# Mutating a minibinder against a TNase-like domain-containing protein

The target is a TNase-like domain-containing protein from Bacteria candidate phyla.

Target sequence: MALAGRASALLLPLALGLDVPPALAARLEGTVVRVVDGDTIHVKVGERVEKVRYIGVNTPEVHHPTKGEEPGGREAACVNRDLVAGRQVRLELDAQTHDRYGRVLAYVWVDGAMINAELVRLGYAQVMTIPPNVRHQALFLRLQREARAAERGLWGRAPALTEGRACK

Starting binder sequence: MIEEQIFYGENIEFDFLYQADPPDIFIEEPGHRIYVYRQGEDDYLVFEVQEDEDGNKIYRYRLLTREQLEEFLS

Predicted complex (target, then binder):
Amino acid sequence: MALAGRASALLLPLALGLDVPPALAARLEGTVVRVVDGDTIHVKVGERVEKVRYIGVNTPEVHHPTKGEEPGGREAACVNRDLVAGRQVRLELDAQTHDRYGRVLAYVWVDGAMINAELVRLGYAQVMTIPPNVRHQALFLRLQREARAAERGLWGRAPALTEGRACK
Amino acid sequence: MIEEQIFYGENIEFDFLYQADPPDIFIEEPGHRIYVYRQGEDDYLVFEVQEDEDGNKIYRYRLLTREQLEEFLS
Repeated sequence: MALAGRASALLLPLALGLDVPPALAARLEGTVVRVVDGDTIHVKVGERVEKVRYIGVNTPEVHHPTKGEEPGGREAACVNRDLVAGRQVRLELDAQTHDRYGRVLAYVWVDGAMINAELVRLGYAQVMTIPPNVRHQALFLRLQREARAAERGLWGRAPALTEGRACK
Repeated sequence: MIEEQIFYGENIEFDFLYQADPPDIFIEEPGHRIYVYRQGEDDYLVFEVQEDEDGNKIYRYRLLTREQLEEFLS
């Protein structure tokens, strides 16, 4: 039975620092041990390593099985790495906690910053809302409009989007 | 809000399908697939995959009202 419809989790256990998931959303904490690409990381949570897919965003593919790297994929992966590599993260879950491949679906926080949102704000991720995980859709859409208007990251005309060299 | 987003890439549909609930409406024609999700009374998410004559896949993501969805599907 899915528990996704209950809103009660916003009351007590969503206070800062709690390690027990609330009734509405579960929180997990761990250390990033691998950055796969711009929207996927591996996080060590206790004794387990979880594959984590960022909710609500999409970045260009880096390790396509037949085609290799998509334009901008290396840049997005590099920015993601700069934001999260080796960091302690908090995983905020939404209605659907895992996909059919077994990846944890999360909004990923480093300190007070949501990495999903930062990647959109910087122009390295596009919003890709996938029901039922829609909690932060409005925020991501606003940040994307701002990033596009400001021609940030992959929205810009810069040769770096097409050169494939590592970001700094 | 009515905003179409276009994606290019080989794995986008695959990644989408790993995460998504079954669509409320699914339409499939050769080289063309449409996934529709009702998010609210007048709020629909439409994910469209279209393959052009050269074999390239174009992915379109739309947020539509009911009226816009009806026109889109007509």

All structures and outcomes here are computed rather than measured, so real binding may differ.

## Trial 1

Problem: Is Q5T+N11R+F16G likely to strengthen the starting design's binding?

Solution: No, the prediction is weaker binding, so the start remains the incumbent. Originally, binder Q5 in strand 1 hydrogen-bonds to target Q144, loop residue N11 grazes target E61, and F16 in helix 1 rests against target M128 and I130. The variant cannot be placed reliably. Glycine removes a hydrophobic ring and may destabilize the helix, but its effect is not isolated.

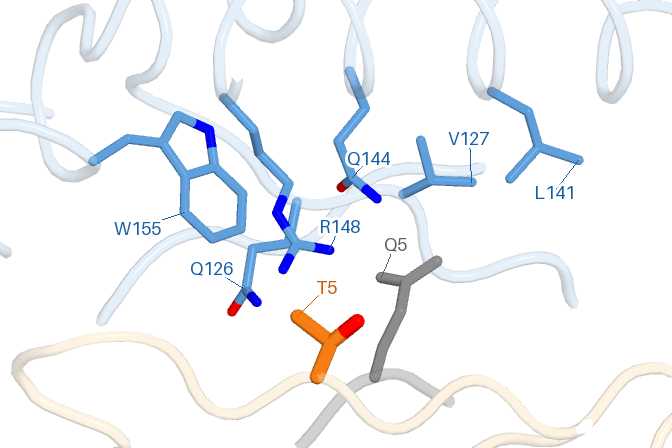
Q5T overlaid on the incumbent's pose near target V127 and Q144, with the old side chain gray, the new one orange and target residues blue. In every panel, a dashed line is a polar contact in that particular model; the description keeps to bonds found in a majority of the models.

## Trial 2

Problem: Is Y8D+G9R+A20Y harmful or helpful to the complex?

Solution: Harmful, by prediction. All three are binder loop positions: Y8 and G9 brush target E70, while A20 lightly meets target R100, I130 and P131. No dependable binding arrangement emerges afterward. Lost glycine flexibility or crowding at position 20 could contribute.

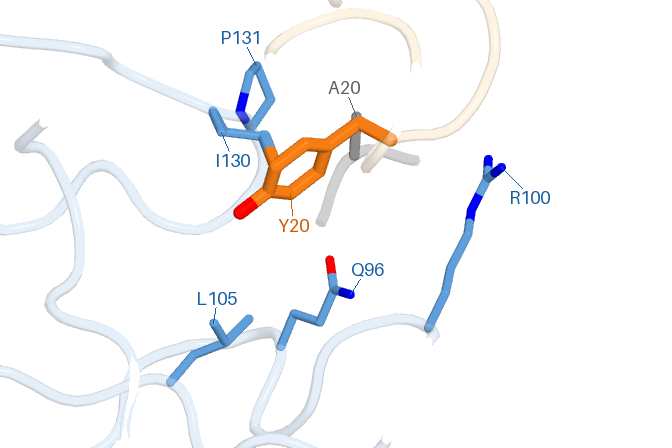
A20Y with target R100, I130 and P131.

## Trial 3

Problem: Does E3D+E10D+D15E damage the interface?

Solution: Yes, predicted binding suffers. In the incumbent, E3 in strand 1 skims target R145, loop residue E10 lies against target H64 and pairs with its K67, and D15 in helix 1 forms salt bridges to target R53 and R103. The variant's placement is uncertain. Every charge is preserved, which suggests that side-chain length matters somewhere in this set.

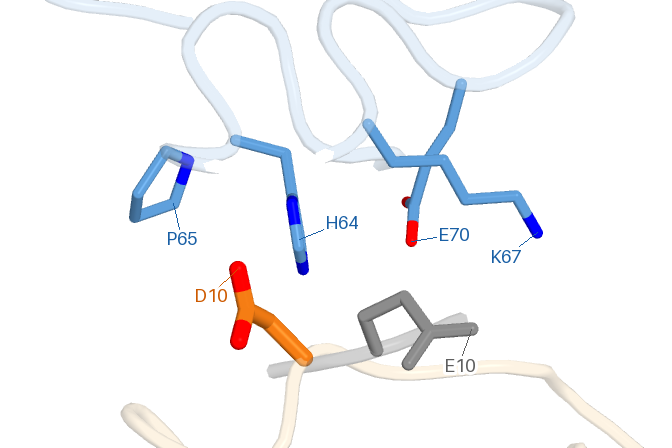
E10D overlaid on the incumbent's pose near target H64 and K67.

## Trial 4

Problem: Tighter or looser binding after E10D alone?

Solution: Neither, really, in the prediction, and the incumbent stays. The shorter aspartate loses touch with target H64 and K67, and binder D15 also loses its salt bridges to target R53 and R103. The contacts do not explain why these losses cost so little.

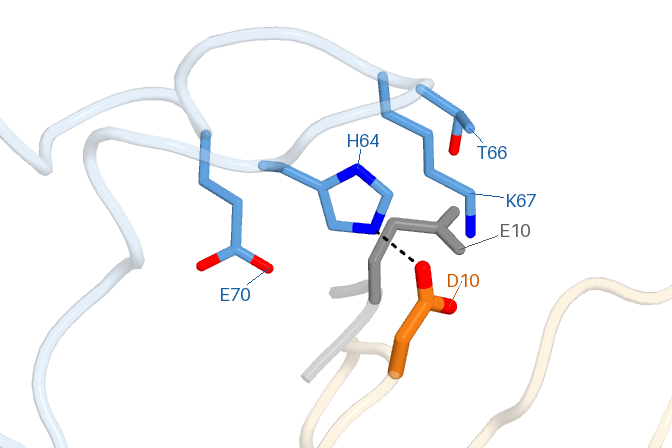
E10D with target H64, T66 and K67.

## Trial 5

Problem: Is L17F likely to strengthen binding?

Solution: No, it is predicted to be neutral and is not kept. Binder L17, in helix 1, hydrogen-bonds to target R100 through its backbone. Phenylalanine only grazes that arginine, and binder E10 stops resting on target H64. The larger side chain apparently finds no useful surface to cover.

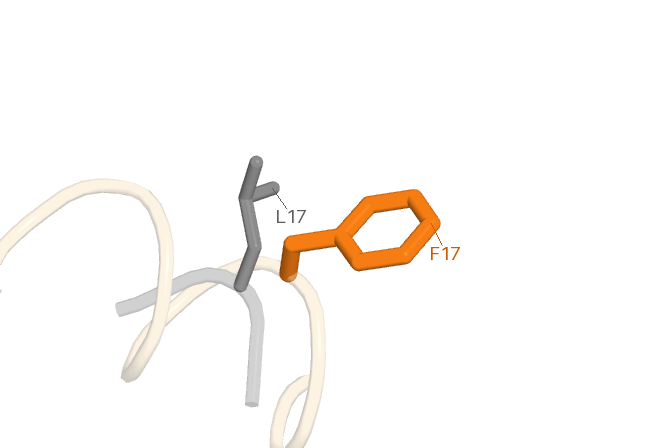
L17F, with no target residue close enough to be drawn.

## Trial 6

Problem: Does E3N help or harm the complex?

Solution: Neither; the computed effect is roughly neutral, and E3 stays. Asparagine gives up this strand 1 position's faint contact with target R145, while binder Q5 gains a hydrogen bond to the backbone of target V127. The negative charge seems dispensable in this design.

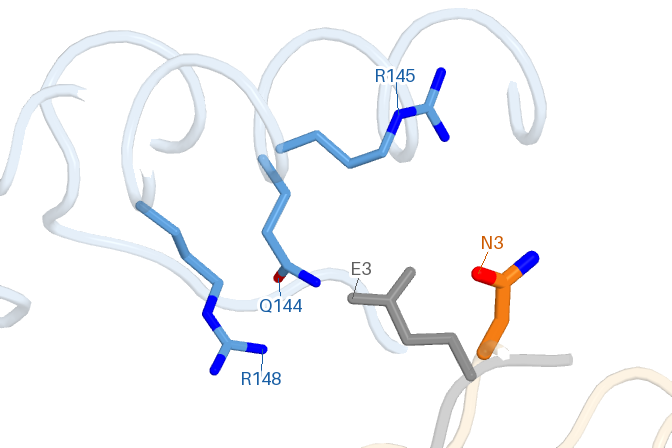
E3N with target Q144, R145 and R148.

## Trial 7

Problem: Can you tell whether A20W damages the interface?

Solution: Yes, binding is expected to suffer. The binder's small loop alanine just reaches target R100, I130 and P131, and with tryptophan there the complex has no well-defined geometry. A bulky ring probably lacks room, which would also fit the result of the set containing A20Y.

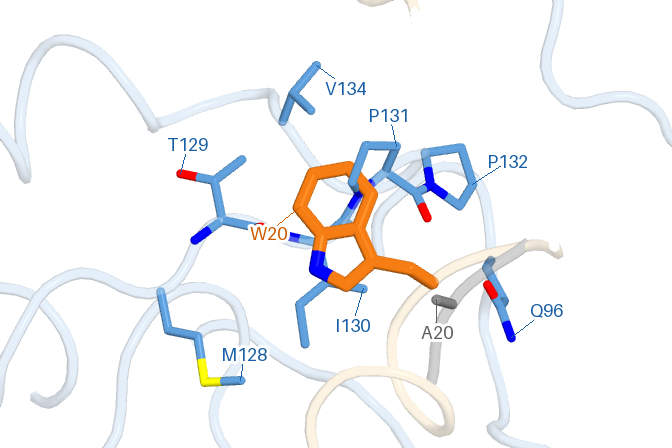
A20W overlaid on the incumbent's pose near target I130, P131 and P132.

## Trial 8

Problem: Is binding tighter or looser after E3D alone?

Solution: Predicted binding is about the same, so the incumbent stands. The shorter acid drops the marginal contact with target R145. Since E3D and E10D are each tolerated, the loss in trial 3 presumably arises from D15E or from the combination.

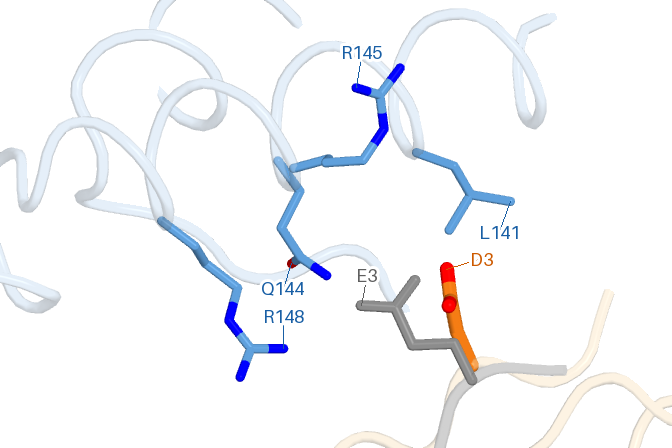
E3D with target L141, Q144 and R145.

## Trial 9

Problem: Is M1Y+F7H+Y18K likely to improve binding?

Solution: No, it is predicted to weaken it. Binder M1 has no lasting target contact, but F7 in strand 1 lies against target Q126 and M128. Binder Y18, in helix 1, leans on target Y101 and shares a backbone-to-backbone hydrogen bond with target R100. The variant finds no convincing placement. More polar side chains may suit these surfaces poorly, though no single mutation can be blamed.

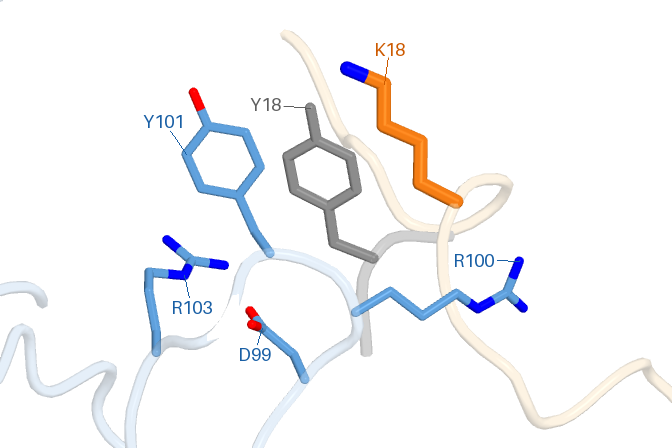
Y18K overlaid on the incumbent's pose near target R100, Y101 and R103.

## Trial 10

Problem: Is D21M helpful or harmful to the complex?

Solution: Harmful, as modelled. Binder D21, in the loop after helix 1, makes a main-chain hydrogen bond with target P131 and sits against target P132. With methionine, the binder's position becomes uncertain. A short polar residue may support this loop's shape better than a long hydrophobic one.

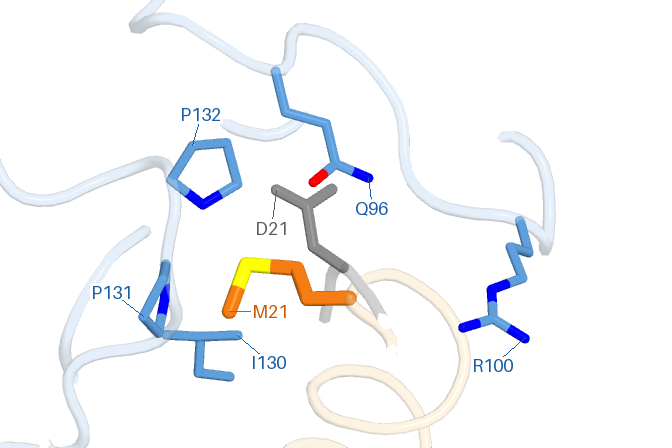
D21M overlaid on the incumbent's pose near target P131 and P132.

## Trial 11

Problem: Would F47M damage the interface?

Solution: No, predicted binding holds, although the incumbent is not replaced. At this position in binder strand 4, phenylalanine and methionine both merely brush target M128. Either hydrophobic side chain seems adequate for so light a contact.

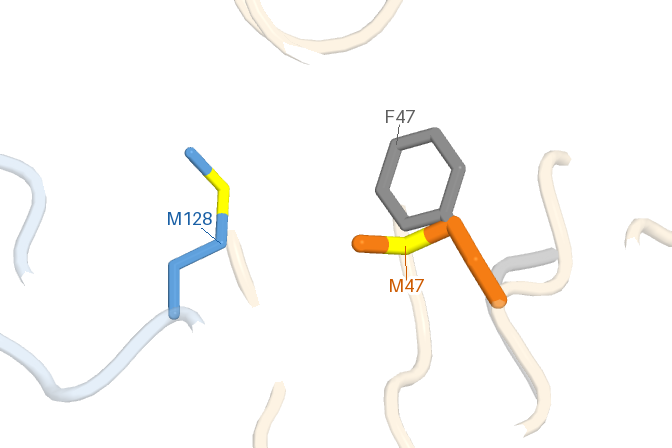
F47M with target M128.

## Trial 12

Problem: Tighter or looser binding after Y18A?

Solution: Much tighter, by prediction, and this variant becomes the incumbent. Alanine in helix 1 preserves both the backbone hydrogen bond with target R100 and the packing against target Y101. Binder Q5 also gains a hydrogen bond to the backbone of target V127. The ring is evidently unnecessary for these contacts, and alanine, being small and favorable in helices, may let the binder seat more comfortably.

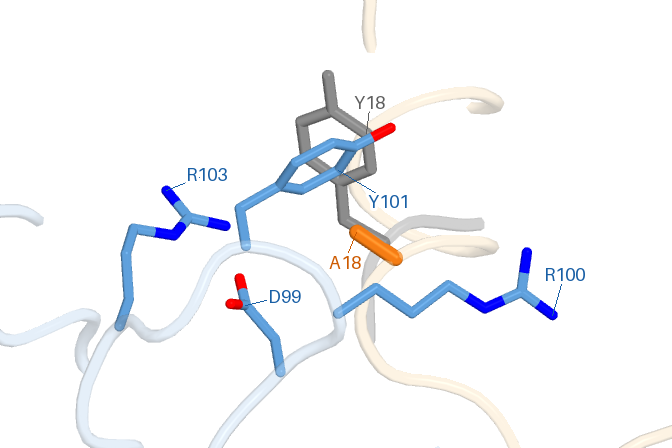
Y18A with target D99, R100 and Y101.

## Trial 13

Problem: Is L63Y likely to strengthen binding?

Solution: No, predicted binding is far weaker. Binder L63, in strand 5, lightly touches target Q137 and L141. Tyrosine presses against that glutamine and hydrogen-bonds to it, but binder N11 loses a hydrogen bond to target E61 and binder L45 loses its packing against target T129. The larger ring may gain its local bond at the expense of the wider fit.

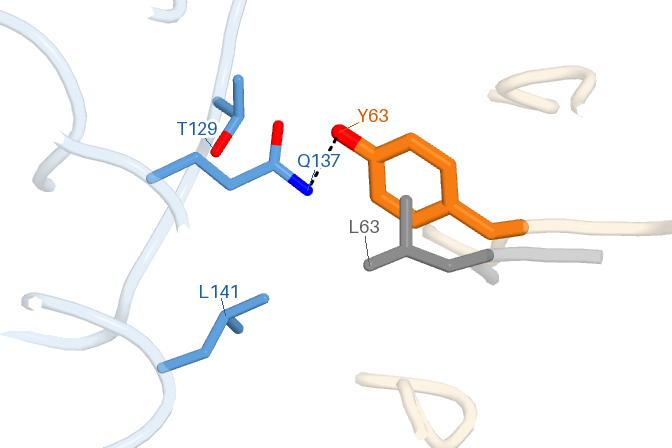
L63Y with target T129, Q137 and L141.

## Trial 14

Problem: Is Y61M harmful or helpful to the complex?

Solution: Helpful, in the prediction, so it joins Y18A in the incumbent. Binder Y61, in strand 5, covers target M128 and T129 and hydrogen-bonds to the latter's backbone. Methionine retains the packing without that bond. Elsewhere, binder Q39 gains a hydrogen bond to target Q137, while binder N11 loses one to target E61. A flexible nonpolar chain may fit this surface better than a rigid ring.

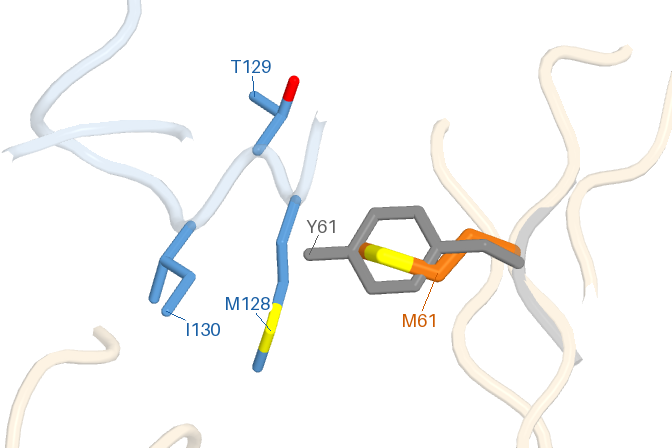
Y61M with target M128, T129 and I130.

## Trial 15

Problem: Can you tell whether Q19Y+A20Y+P30E damages the interface?

Solution: Yes, computed binding suffers greatly. In helix 1, binder Y19 keeps glutamine's backbone hydrogen bond to target Q96 and its packing against target L105 and I130, adding target N133. Binder Y20 goes beyond alanine's light touch, resting on target I130 and bonding to the backbone of target P131. Binder loop position 30 has no stable contact either way.

However, the binder shifts. Its E3 loses a salt bridge to target R145, and its Q5 trades hydrogen bonds with target V127 and Q144 for one to the backbone of target T129. The added bulk plausibly pushes strand 1 out of position.

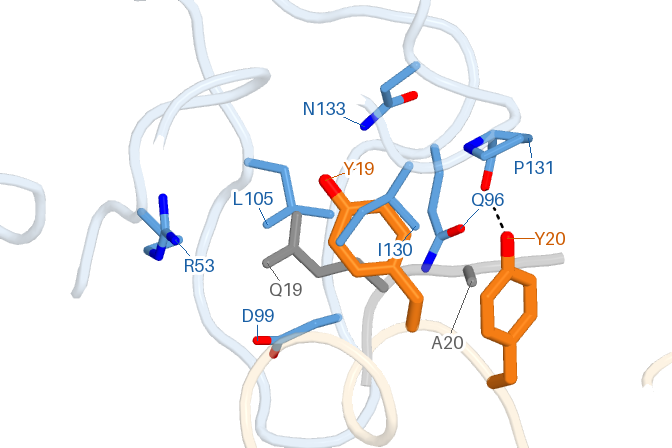
Q19Y+A20Y with target Q96, L105, I130, P131 and N133.

## Trial 16

Problem: Tighter or looser binding after D15E+D21S+D43E?

Solution: Tighter, as modelled, and all three enter the incumbent. Binder E15 keeps the salt bridges to target R53 and R103 and now also lies along the former, though it remains near the like-charged target D99. Binder S21 preserves the backbone bond with target P131 but no longer rests on target P132. In strand 4, binder E43 just reaches target Q137, where aspartate had no lasting contact.

Binder F16 gains packing against target P131, while binder I12 and A18 lose theirs against target M128 and D99, respectively. Glutamate's extra reach may help, but credit belongs to the set, particularly as D15E also appears in the unfavorable trial 3.

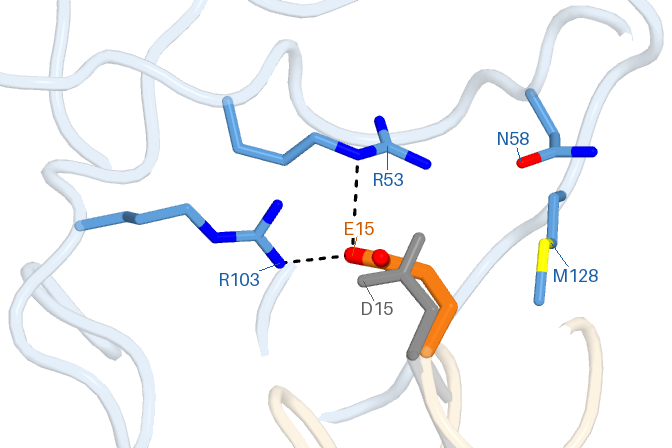
D15E with target R53, N58 and R103.

## Trial 17

Problem: Is L17S+Y37V+M61Y likely to strengthen binding?

Solution: No, it is expected to weaken it sharply. In the incumbent, the L17 backbone bonds to target R100, Y37 in strand 3 lies against target P131, and M61 meets target M128. The variant has no trustworthy docked position. Losing the ring against proline, weakening the helix with serine and undoing Y61M could each contribute.

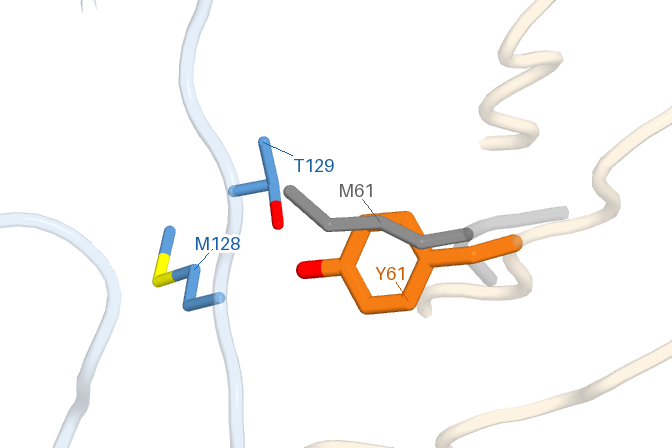
M61Y overlaid on the incumbent's pose near target M128 and T129.

## Trial 18

Problem: Does N11K+F14L+Q19M harm or help the complex?

Solution: It is predicted to harm it greatly. Binder K11 loses asparagine's slight contact with target E61, and L14 in helix 1 only grazes target Y101, against which phenylalanine had packed. Binder M19 keeps glutamine's contacts and adds target R53, while binder E15 stops lying along that arginine and moves away from target D99. Binder F16 also loses its packing against target P131. Lost aromatic contact or competition for the arginine may be responsible.

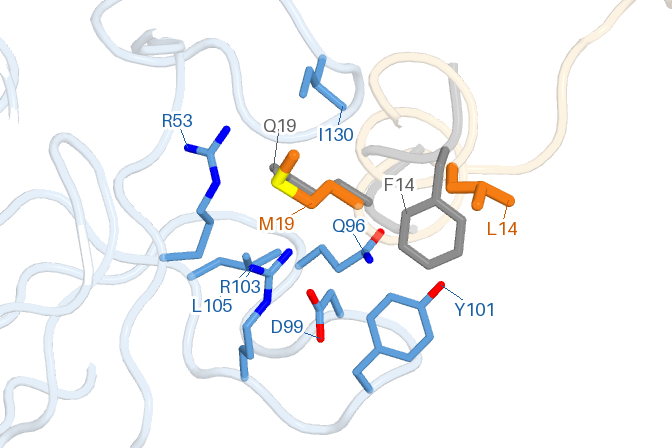
Q19M+F14L with target R53, Y101, L105 and I130.

## What this target wants from a binder

The best design is the trial 16 variant, carrying D15E+Y18A+D21S+D43E+Y61M. Its interface is confidently modelled, and it is predicted to bind far better than the start.

Final binder sequence: MIEEQIFYGENIEFEFLAQASPPDIFIEEPGHRIYVYRQGEDEYLVFEVQEDEDGNKIYRMRLLTREQLEEFLS

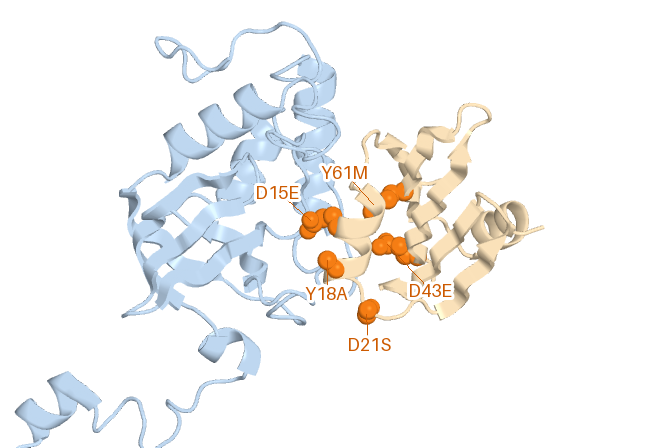
The whole final complex, with the target pale blue, the binder pale orange and side chains that differ from the start as orange spheres.

The predictions favor hydrophobic cover over the target loop from M128 to P131, supplied by binder F16, Y37, L45 and M61, with methionine preferred to tyrosine at 61. Aromatic binder residues F7 and F14 extend the packing to target Q126 and Y101, respectively.

The favored polar contacts include an acid at binder position 15 facing target R53 and R103, and binder glutamines Q5 and Q39 bonding to target Q144 and Q137. Binder positions 17, 18, 19 and 21 use their backbones to bond to target R100, Q96 and P131. Small side chains suit several positions here: alanine at 18 and 20, and serine or aspartate at 21.

The predictions disfavor large rings at binder position 20, methionine at 21 and tyrosine at 63, while tolerating the single mutations tried at 3, 10, 17 and 47. Overall, they favor side chains that preserve the fit of the whole interface over bulkier ones that add a local contact and disturb others.